Nanobody substitutions at an arginine-rich site on a PqqD family protein

The site on this HPr-rel-A system PqqD family protein from Gammaproteobacteria mixes arginines with small nonpolar residues and exposed backbone. A binder has to cover the nonpolar surface without leaving the charged and hydrogen-bonding groups buried and unpartnered. All structures and outcomes here are model predictions, plausible but untested by experiment.

Target sequence: MDDSERLPRRAVLARLAISESGFVFDPTTGHSFIVNETGLVVLRRLQAGSPMRDLIVTLQDDYDAAPAELERDVLEFVGSLRKLVDAQ

Starting nanobody, numbered sequentially along the chain: QVKLEESGGGLVQAGGSLRLSCAASGSTFSTYTMGWFRQAPGKEREFVADIDPSGDGTYYADSVKGRFTIYRDNYKNTVYLQMNSLKPEDTAVYYCNANDEPDWDEYWGQGTQVTVSS

A model of the two together, with the target as the first chain:
């Protein structure tokens, strides 16, 4: 399986400090970044251990997009997140 | 498909200890990252600890480091969580989790209640 499709280990997700404003700090790498309101929802659900299907259902409540489009957007977000948490 | 069954929960006074067990059946246990999550009333489920397939890589939430120990027995298809120096804040339903690292779908147990009285 392609590394860009892999979810970061749950322990890595759990270490992130997330503010209500979308500010995210990774104390291991020292990196910080900003996520929008959608990214905040996604990140918190992933921290709670939500599988992709449950996450897509949650996003469909708020967005008028096909499930396949939402899945691609989530995978792209996860790929970006993985680069940030793996960057040293 | 993996089926997970937790046990070992209960009522304990602060400062006490409990050991949770999670027995797995169905699929090859030895290929999964095994872990524990917990959910307190009115809160979202949170990560507690996990252990890689070899048993060598362990990770802990900061709130439990030094107090909780995760370990696994691949011959018994069982993962354990030793919980020492328990605090009222540890009160939650504890869920066992199995994750095949490249797989987004995860397997979860039904949960076991841990209640820590002050």
């Amino acid at each position: 399986m392609d590394d860009s499709e892999r979810l970061p280990r749950r322990a890595v997700l759990a270490r992130l400090a997330i503010s209500e404003s979308g500010f995210v700090f990774d104390p291991t790498t020292g990196h910080s970044f900003i996520v929008n309101e959608t990214g905040l929802v996604v990140l918190r659900r992933l921290q709670a251990g939500s599988p992709m299907r449950d996450l897509i259902v949650t996003l469909q409540d708020d967005y008028d997009a096909a499930p396949a489009e939402l899945e691609r957007d989530v995978l792209e977000f996860v790929g970006s997140l993985r680069k940030l948490v793996d960057a040293q | 498909q993996v089926k997970l069954e937790e046990s070992g929960g209960g009522l304990v006074q602060a400062g006490g200890s409990l050991r949770l067990s999670c027995a797995a059946s169905g699929s090859t246990f030895s290929t999964y990252t095994m872990g524990w999550f917990r959910q307190a009333p009115g809160k979202e489920r949170e990560f507690v600890a996990d252990i890689d397939p070899s048993g060598d890589g362990t990770y802990y939430a900061d709130s439990v480091k030094g107090r909780f120990t995760i370990y696994r027995d691949n011959y018994k298809n069982t993962v354990y969580l030793q919980m020492n120096s328990l605090k009222p804040e540890d009160t939650a339903v504890y869920y066992c989790n199995a994750n095949d690292e490249p797989d987004w779908d995860e397997y979860w147990g039904q949960g076991t209640q841990v209640t820590v009285s002050s």

At the start, nanobody framework residues F37, R45, F47 and W108 lay against target R10, A11, A14, A48 and G49. Nanobody D50 in CDR2 formed a salt bridge with target R9. In CDR3, E101 and E106 paired with target R6 and R10, while W104 nestled among target L7, L46, M52, V74, L75 and V78. Each design was built on, and compared with, the best so far, called the template.

G57L+P102L was predicted to diminish binding. G57 in CDR2 had hydrogen-bonded through its backbone to target R9, and P102 in CDR3 had rested on target M1. With leucine at both positions the model could not place the nanobody reliably, so neither substitution could be singled out.

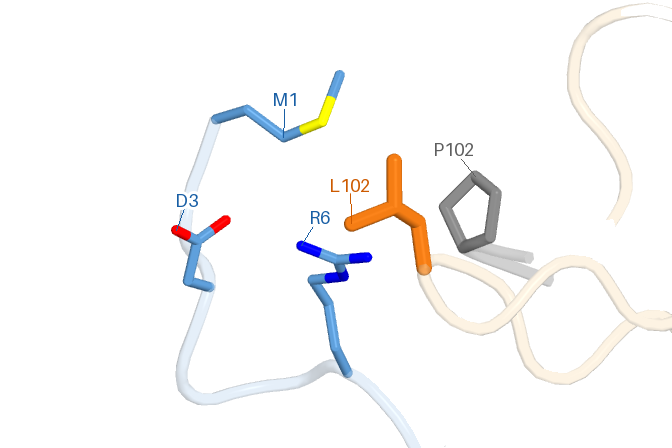
P102L near target M1, D3 and R6, with the old side chain gray, the new one orange and target residues blue. Throughout, dashed lines are the polar contacts of just the one model drawn; the description keeps to bonds found in a majority of the models.

The CDR3 substitutions E101P+P102D+D103G were also predicted to diminish binding. They removed the salt bridge from E101 to target R6 and moved a proline along the loop, while D103 had no stable contact to lose. No reliable complex emerged; lost charge pairing or altered loop geometry could have been responsible.

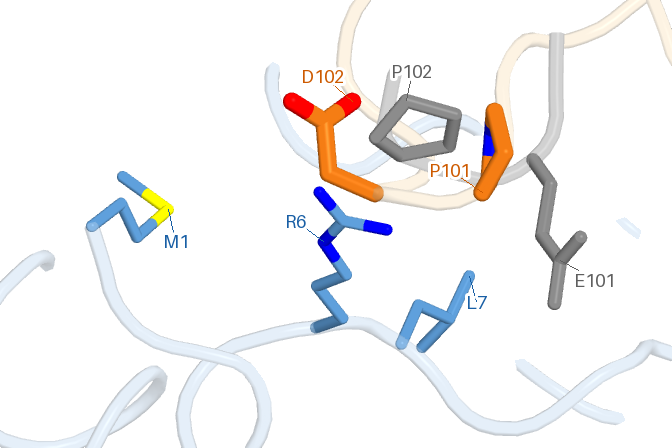
P102D and E101P near target M1, R6 and L7.

T33N+E101L was likewise expected to diminish binding, and left the pose uncertain. T33 in CDR1 had only grazed target R9, but leucine at 101 could not pair with target R6. Losing that glutamate was a feature shared with the previous design, although it was never tested alone. The starting sequence remained the template.

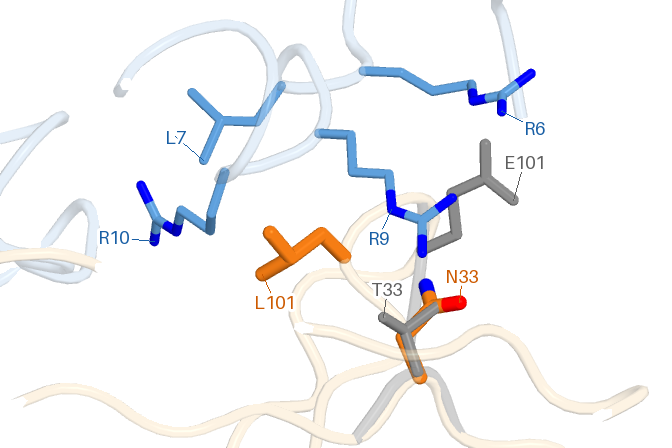
E101L and T33N, overlaid on the template's pose, near target R6, L7, R9 and R10.

Y59A+N97Q+E106A was predicted to boost binding greatly and became the template. In CDR2, alanine gave up most of Y59's packing on target R9 and A11, while nearby D50 gained hydrogen bonds to both. In CDR3, the longer Q97 reached the backbone of target G49, where asparagine had made no lasting contact. A106 traded the salt bridge to target R10 for packing on target P51 and a backbone hydrogen bond to R53, and nanobody N99 now hydrogen-bonded to R10. The smaller side chains may have allowed a closer fit, but the credit belonged to the set.

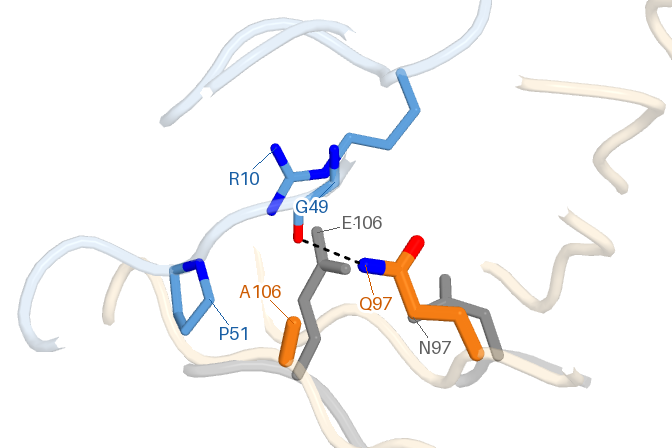
E106A and N97Q near target R10, G49 and P51.

For T33V+P102F+A106P, the prediction was sharply diminished binding. V33 still only brushed target R9, and F102 covered target M1 as well as R6. P106 stayed on target P51 but lost the backbone bond to R53, consistent with proline having no amide hydrogen to donate. The bonds from Q97 to target G49 and from N99 to target R10 also disappeared, and the extra aromatic packing apparently did not compensate.

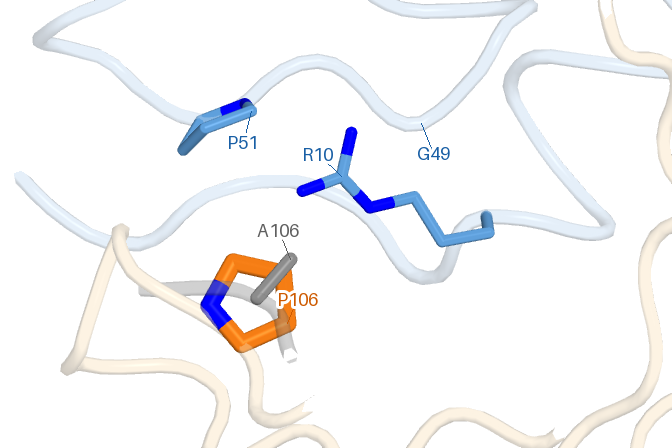
A106P near target R10, G49 and P51.

P102D+D103G was predicted to boost binding, and both substitutions were carried forward. Where proline had leaned on target R6, D102 packed on M1 and paired its backbone with that of target L7, replacing a similar bond from E101. G103 gained a backbone hydrogen bond to target R10. A more flexible loop probably suited these main-chain contacts. The same pair had fared poorly alongside E101P, suggesting that the proline or the earlier template had been the obstacle.

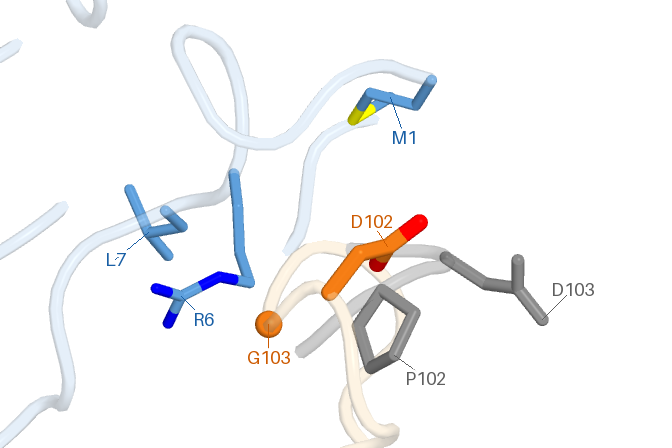
P102D and D103G near target M1, R6 and L7.

T33W+D50W+W104K was predicted to diminish binding severely, with no dependable pose. It put bulky rings beside target R9, removed the D50 salt bridge to that arginine, and replaced the tryptophan in the target's hydrophobic patch with a charged lysine. Any of these could have been costly.

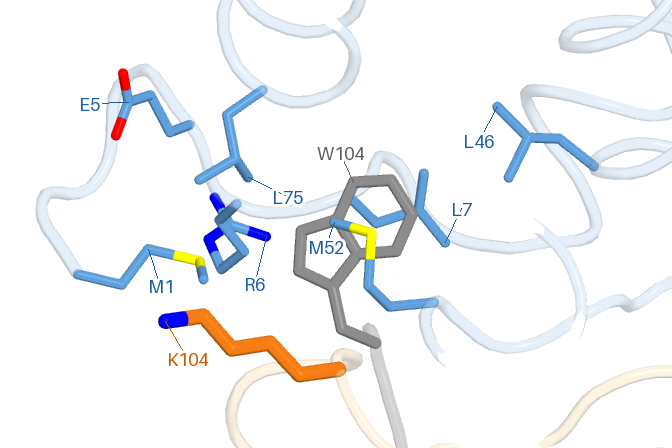
W104K, overlaid on the template's pose, near target L7, L46, M52 and L75.

With T58S+N99G+A106P, modelled binding was diminished. S58 in CDR2 kept threonine's marginal contact with target R9, and G99 lost the light touch on target R10. As before, P106 retained target P51 while the backbone bond to R53 and the Q97 bond to target G49 vanished. The repetition implicated the proline.

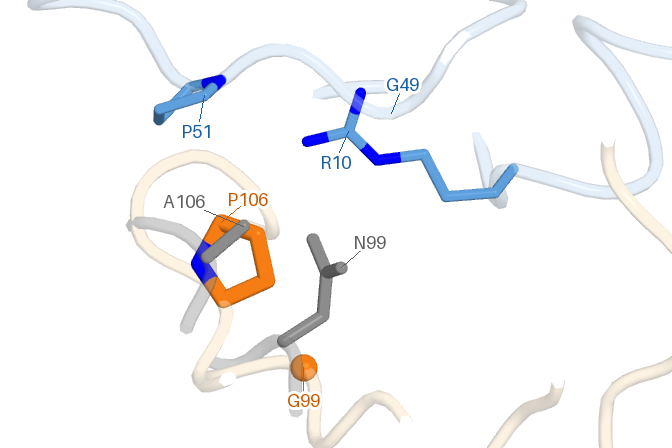
A106P and N99G near target R10, G49 and P51.

D52E+N99L+D102E left predicted binding essentially unchanged and was not kept. The longer E52 in CDR2 reached a salt bridge with target R9, L99 skimmed target R10 and P51, and E102 kept the backbone bond to target L7 but left M1. G103 and W104 shifted toward target M52 and R53, giving up contacts with R10, E5 and L7. Gains and losses seemed to cancel.

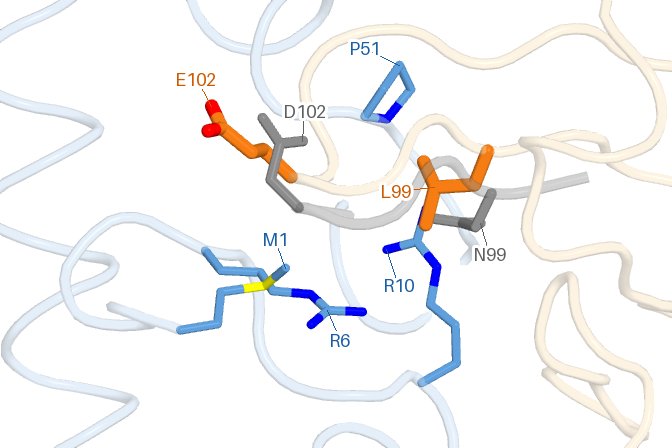
D102E and N99L near target M1, R6, R10 and P51.

D50W+A59I+Y107F was expected to diminish binding greatly. A59 had been barely in reach of target R9 and A11, and Y107 in CDR3 of target R53, so the main contact at stake was the D50 salt bridge to R9. Once again a design with tryptophan at 50 could not be placed with confidence.

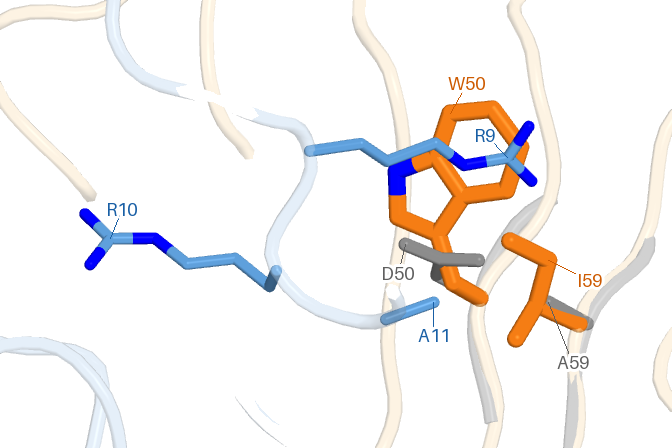
D50W and A59I, overlaid on the template's pose, near target R9, R10 and A11.

The asparagine substitutions D52N+D102N+G103N were predicted to diminish binding markedly. N52 remained peripheral to target R9, and N102 kept target M1 but lost the backbone pairing with L7. N103 packed on target L7 and bonded to the M52 backbone instead of R10, while W104 moved from target L7 and L46 toward I56 and E71. Removing acidic groups near a basic surface may have hurt, as may giving position 103 a side chain.

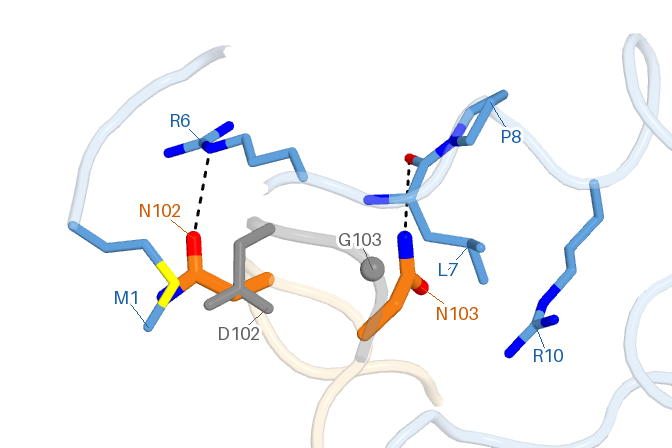
G103N and D102N near target M1, R6, L7 and R10.

T33S+G57N made no appreciable difference to predicted binding, so the template stood. Where threonine had grazed target R9, the smaller S33 hydrogen-bonded to R10 through both side chain and backbone. Nanobody M34 and D50 also engaged that arginine, while G103 let go of it. N57 preserved glycine's backbone bond to target R9. The richer network around R10 brought no net advantage.

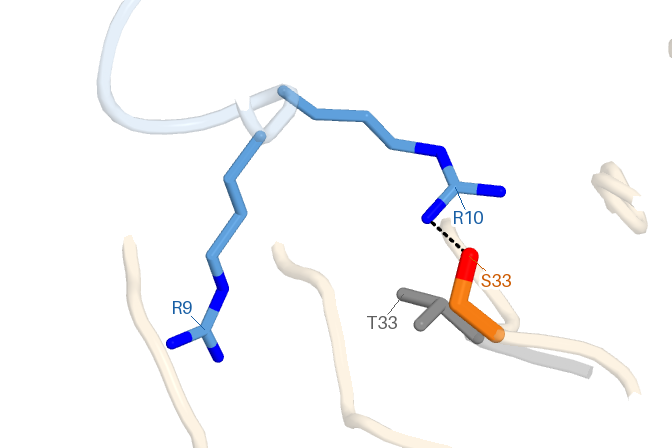
T33S near target R9 and R10.

D105S+A106W, in CDR3, was predicted to diminish binding steeply. S105 lost the aspartate's faint contact with target R53. W106 spread across target R10, G49 and P51, but its backbone bond to R53 was lost, as were those from Q97 to target G49 and from W104 to target M52. The large ring probably held the loop away from its hydrogen-bonding partners.

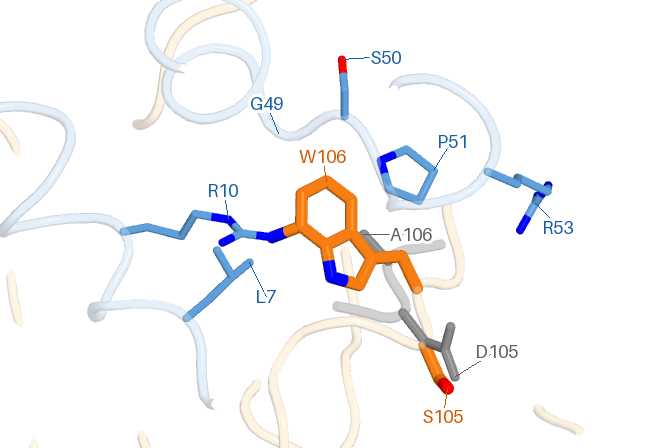
A106W and D105S near target R10, G49, P51 and R53.

Predicted binding was heavily diminished by D50K+G57N, which gave no trustworthy complex. N57 had already been accommodated beside target R9, so suspicion fell on the lysine, which put a positive charge where aspartate had paired with that arginine.

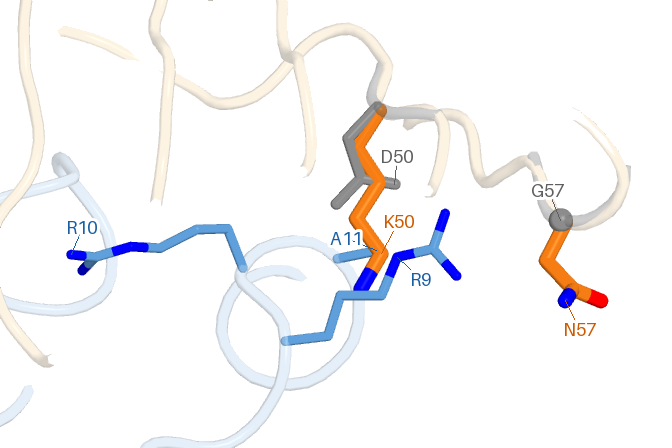
D50K and G57N, overlaid on the template's pose, near target R9, R10 and A11.

D50L+T58D+G103A was also predicted to diminish binding greatly. Leucine could not form the salt bridge to target R9, and a new aspartate at the peripheral position 58 did not rescue the design. Alanine may also have restricted the backbone that G103 had offered to target R10, but the pose was too uncertain to tell.

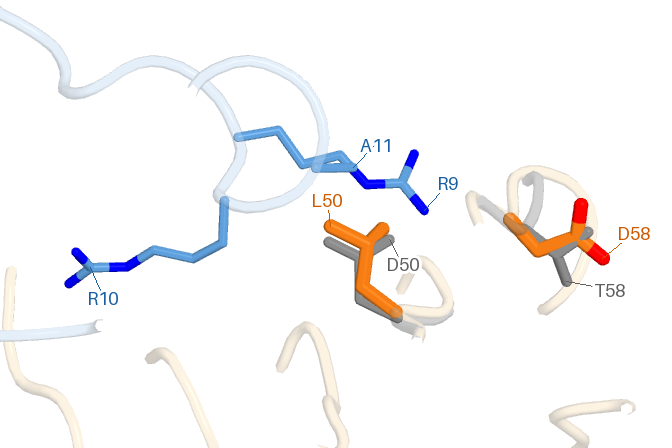
D50L and T58D, overlaid on the template's pose, near target R9, R10 and A11.

A59Q+N99Q+W104Y was computed to diminish binding. The glutamines improved on weak contacts, with Q59 packing on target R9 and A11 and Q99 hydrogen-bonding to R10. Y104, however, touched target M52 and R53 and abandoned the rest of tryptophan's patch. The pose shifted, and D50 and G57 lost their hold on target R9. The smaller, more polar ring may have been a poorer anchor.

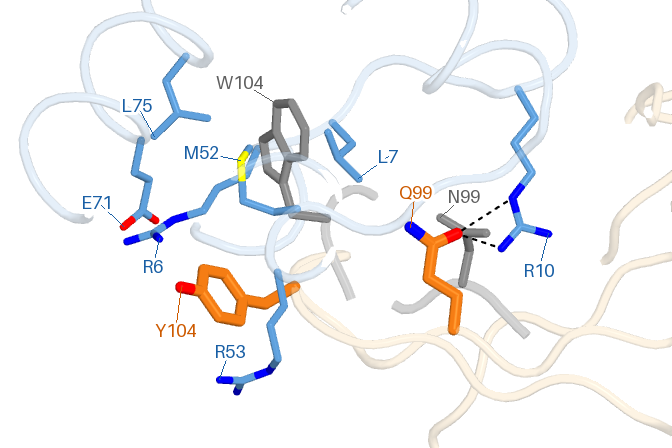
W104Y and N99Q near target L7, R10, M52, R53 and L75.

With G57N+D105S, predicted binding held about level, and neither substitution was adopted. N57 again kept the backbone bond to target R9, and S105 only skirted target P51 and R53. G103 and W104 slid toward target M52 and R53 at no evident net cost. This tolerance of serine pointed to A106W as the likelier culprit in the earlier pairing.

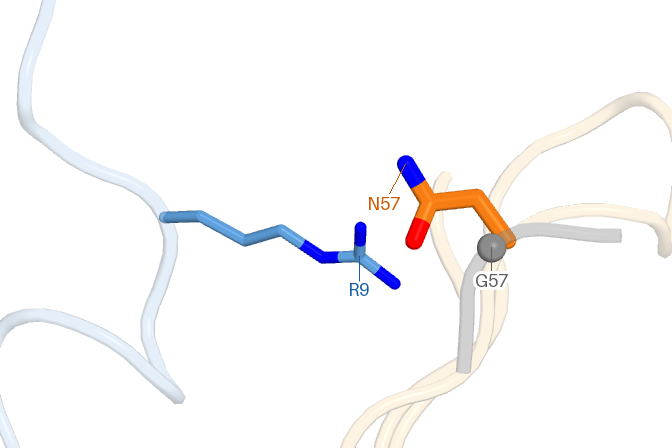
G57N near target R9.

D50H+I51Q+D105N was predicted to diminish binding drastically, and no reliable placement was found. I51 in CDR2 and D105 had only fringe contacts with target R9 and R53, respectively. Histidine at 50, like every other replacement there, lacked the negative charge to pair with R9.

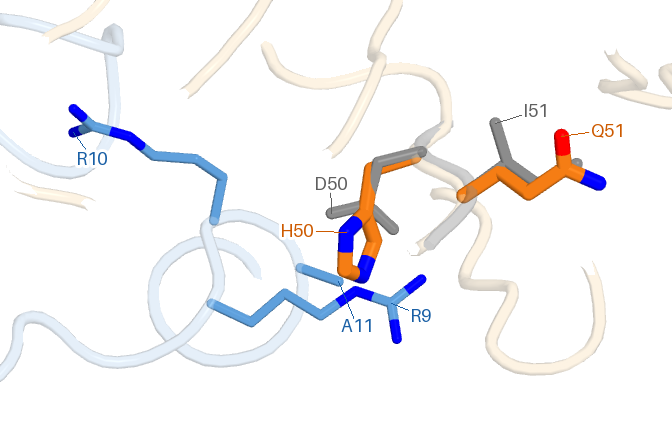
D50H and I51Q, overlaid on the template's pose, near target R9, R10 and A11.

T33S+G57N+N99A was predicted to boost binding and became the template. S33 again hydrogen-bonded to target R10, D50 extended its salt bridging to that arginine, and N57 held target R9. Q97 now bonded to R10 too, while G103 released it and W104 left target E5 and L7. Because T33S+G57N alone had been neutral, N99A made the difference in this setting. Alanine hardly touched R10, so it may have helped by leaving room for the arginine to meet its other partners.

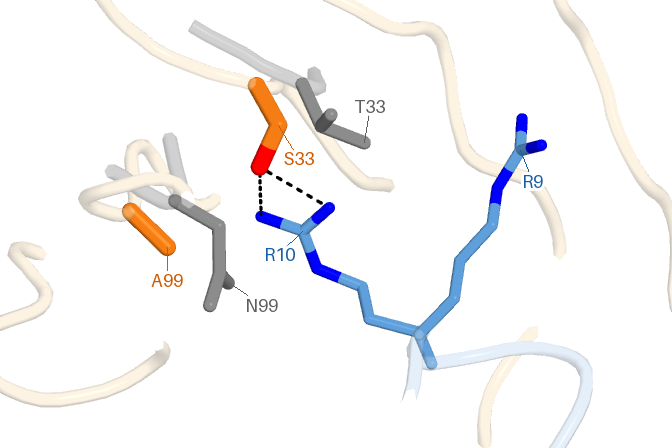
T33S and N99A near target R9 and R10.

That design was the best overall, with a confidently modelled interface and predicted binding far above the start. It carried T33S+G57N+Y59A+N97Q+N99A+P102D+D103G+E106A.

Final sequence: QVKLEESGGGLVQAGGSLRLSCAASGSTFSTYSMGWFRQAPGKEREFVADIDPSGDNTAYADSVKGRFTIYRDNYKNTVYLQMNSLKPEDTAVYYCQAADEDGWDAYWGQGTQVTVSS

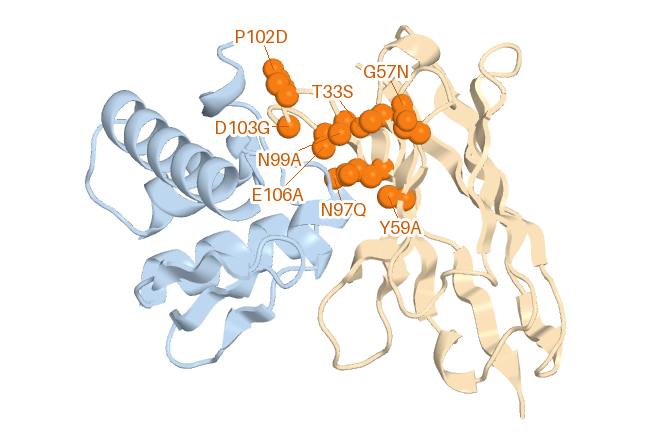
The final complex, with the target pale blue, the nanobody pale orange and side chains that differ from the start as orange spheres.

The predictions favor a binder that surrounds target R9 and R10 with compact polar partners: aspartate at 50 for both arginines, serine at 33 and glutamine at 97 for R10, and a backbone bond from 57 to R9. Q97 also reaches target G49, while framework F37, R45, F47 and W108 maintain their original contacts. In CDR3, the predictions favor D102 and G103, whose backbones ended up paired with target L7 and M52, and tryptophan at 104, which settled against target M1, M52, R53, I56 and E71, with D105 bridging to R53. Small side chains suit 59, 99 and 106, the last resting on target P51. They disfavor losing the acid at 50, and more tentatively at 101, replacing W104, or putting proline or tryptophan at 106, although each of those changes was seen only in combination with others.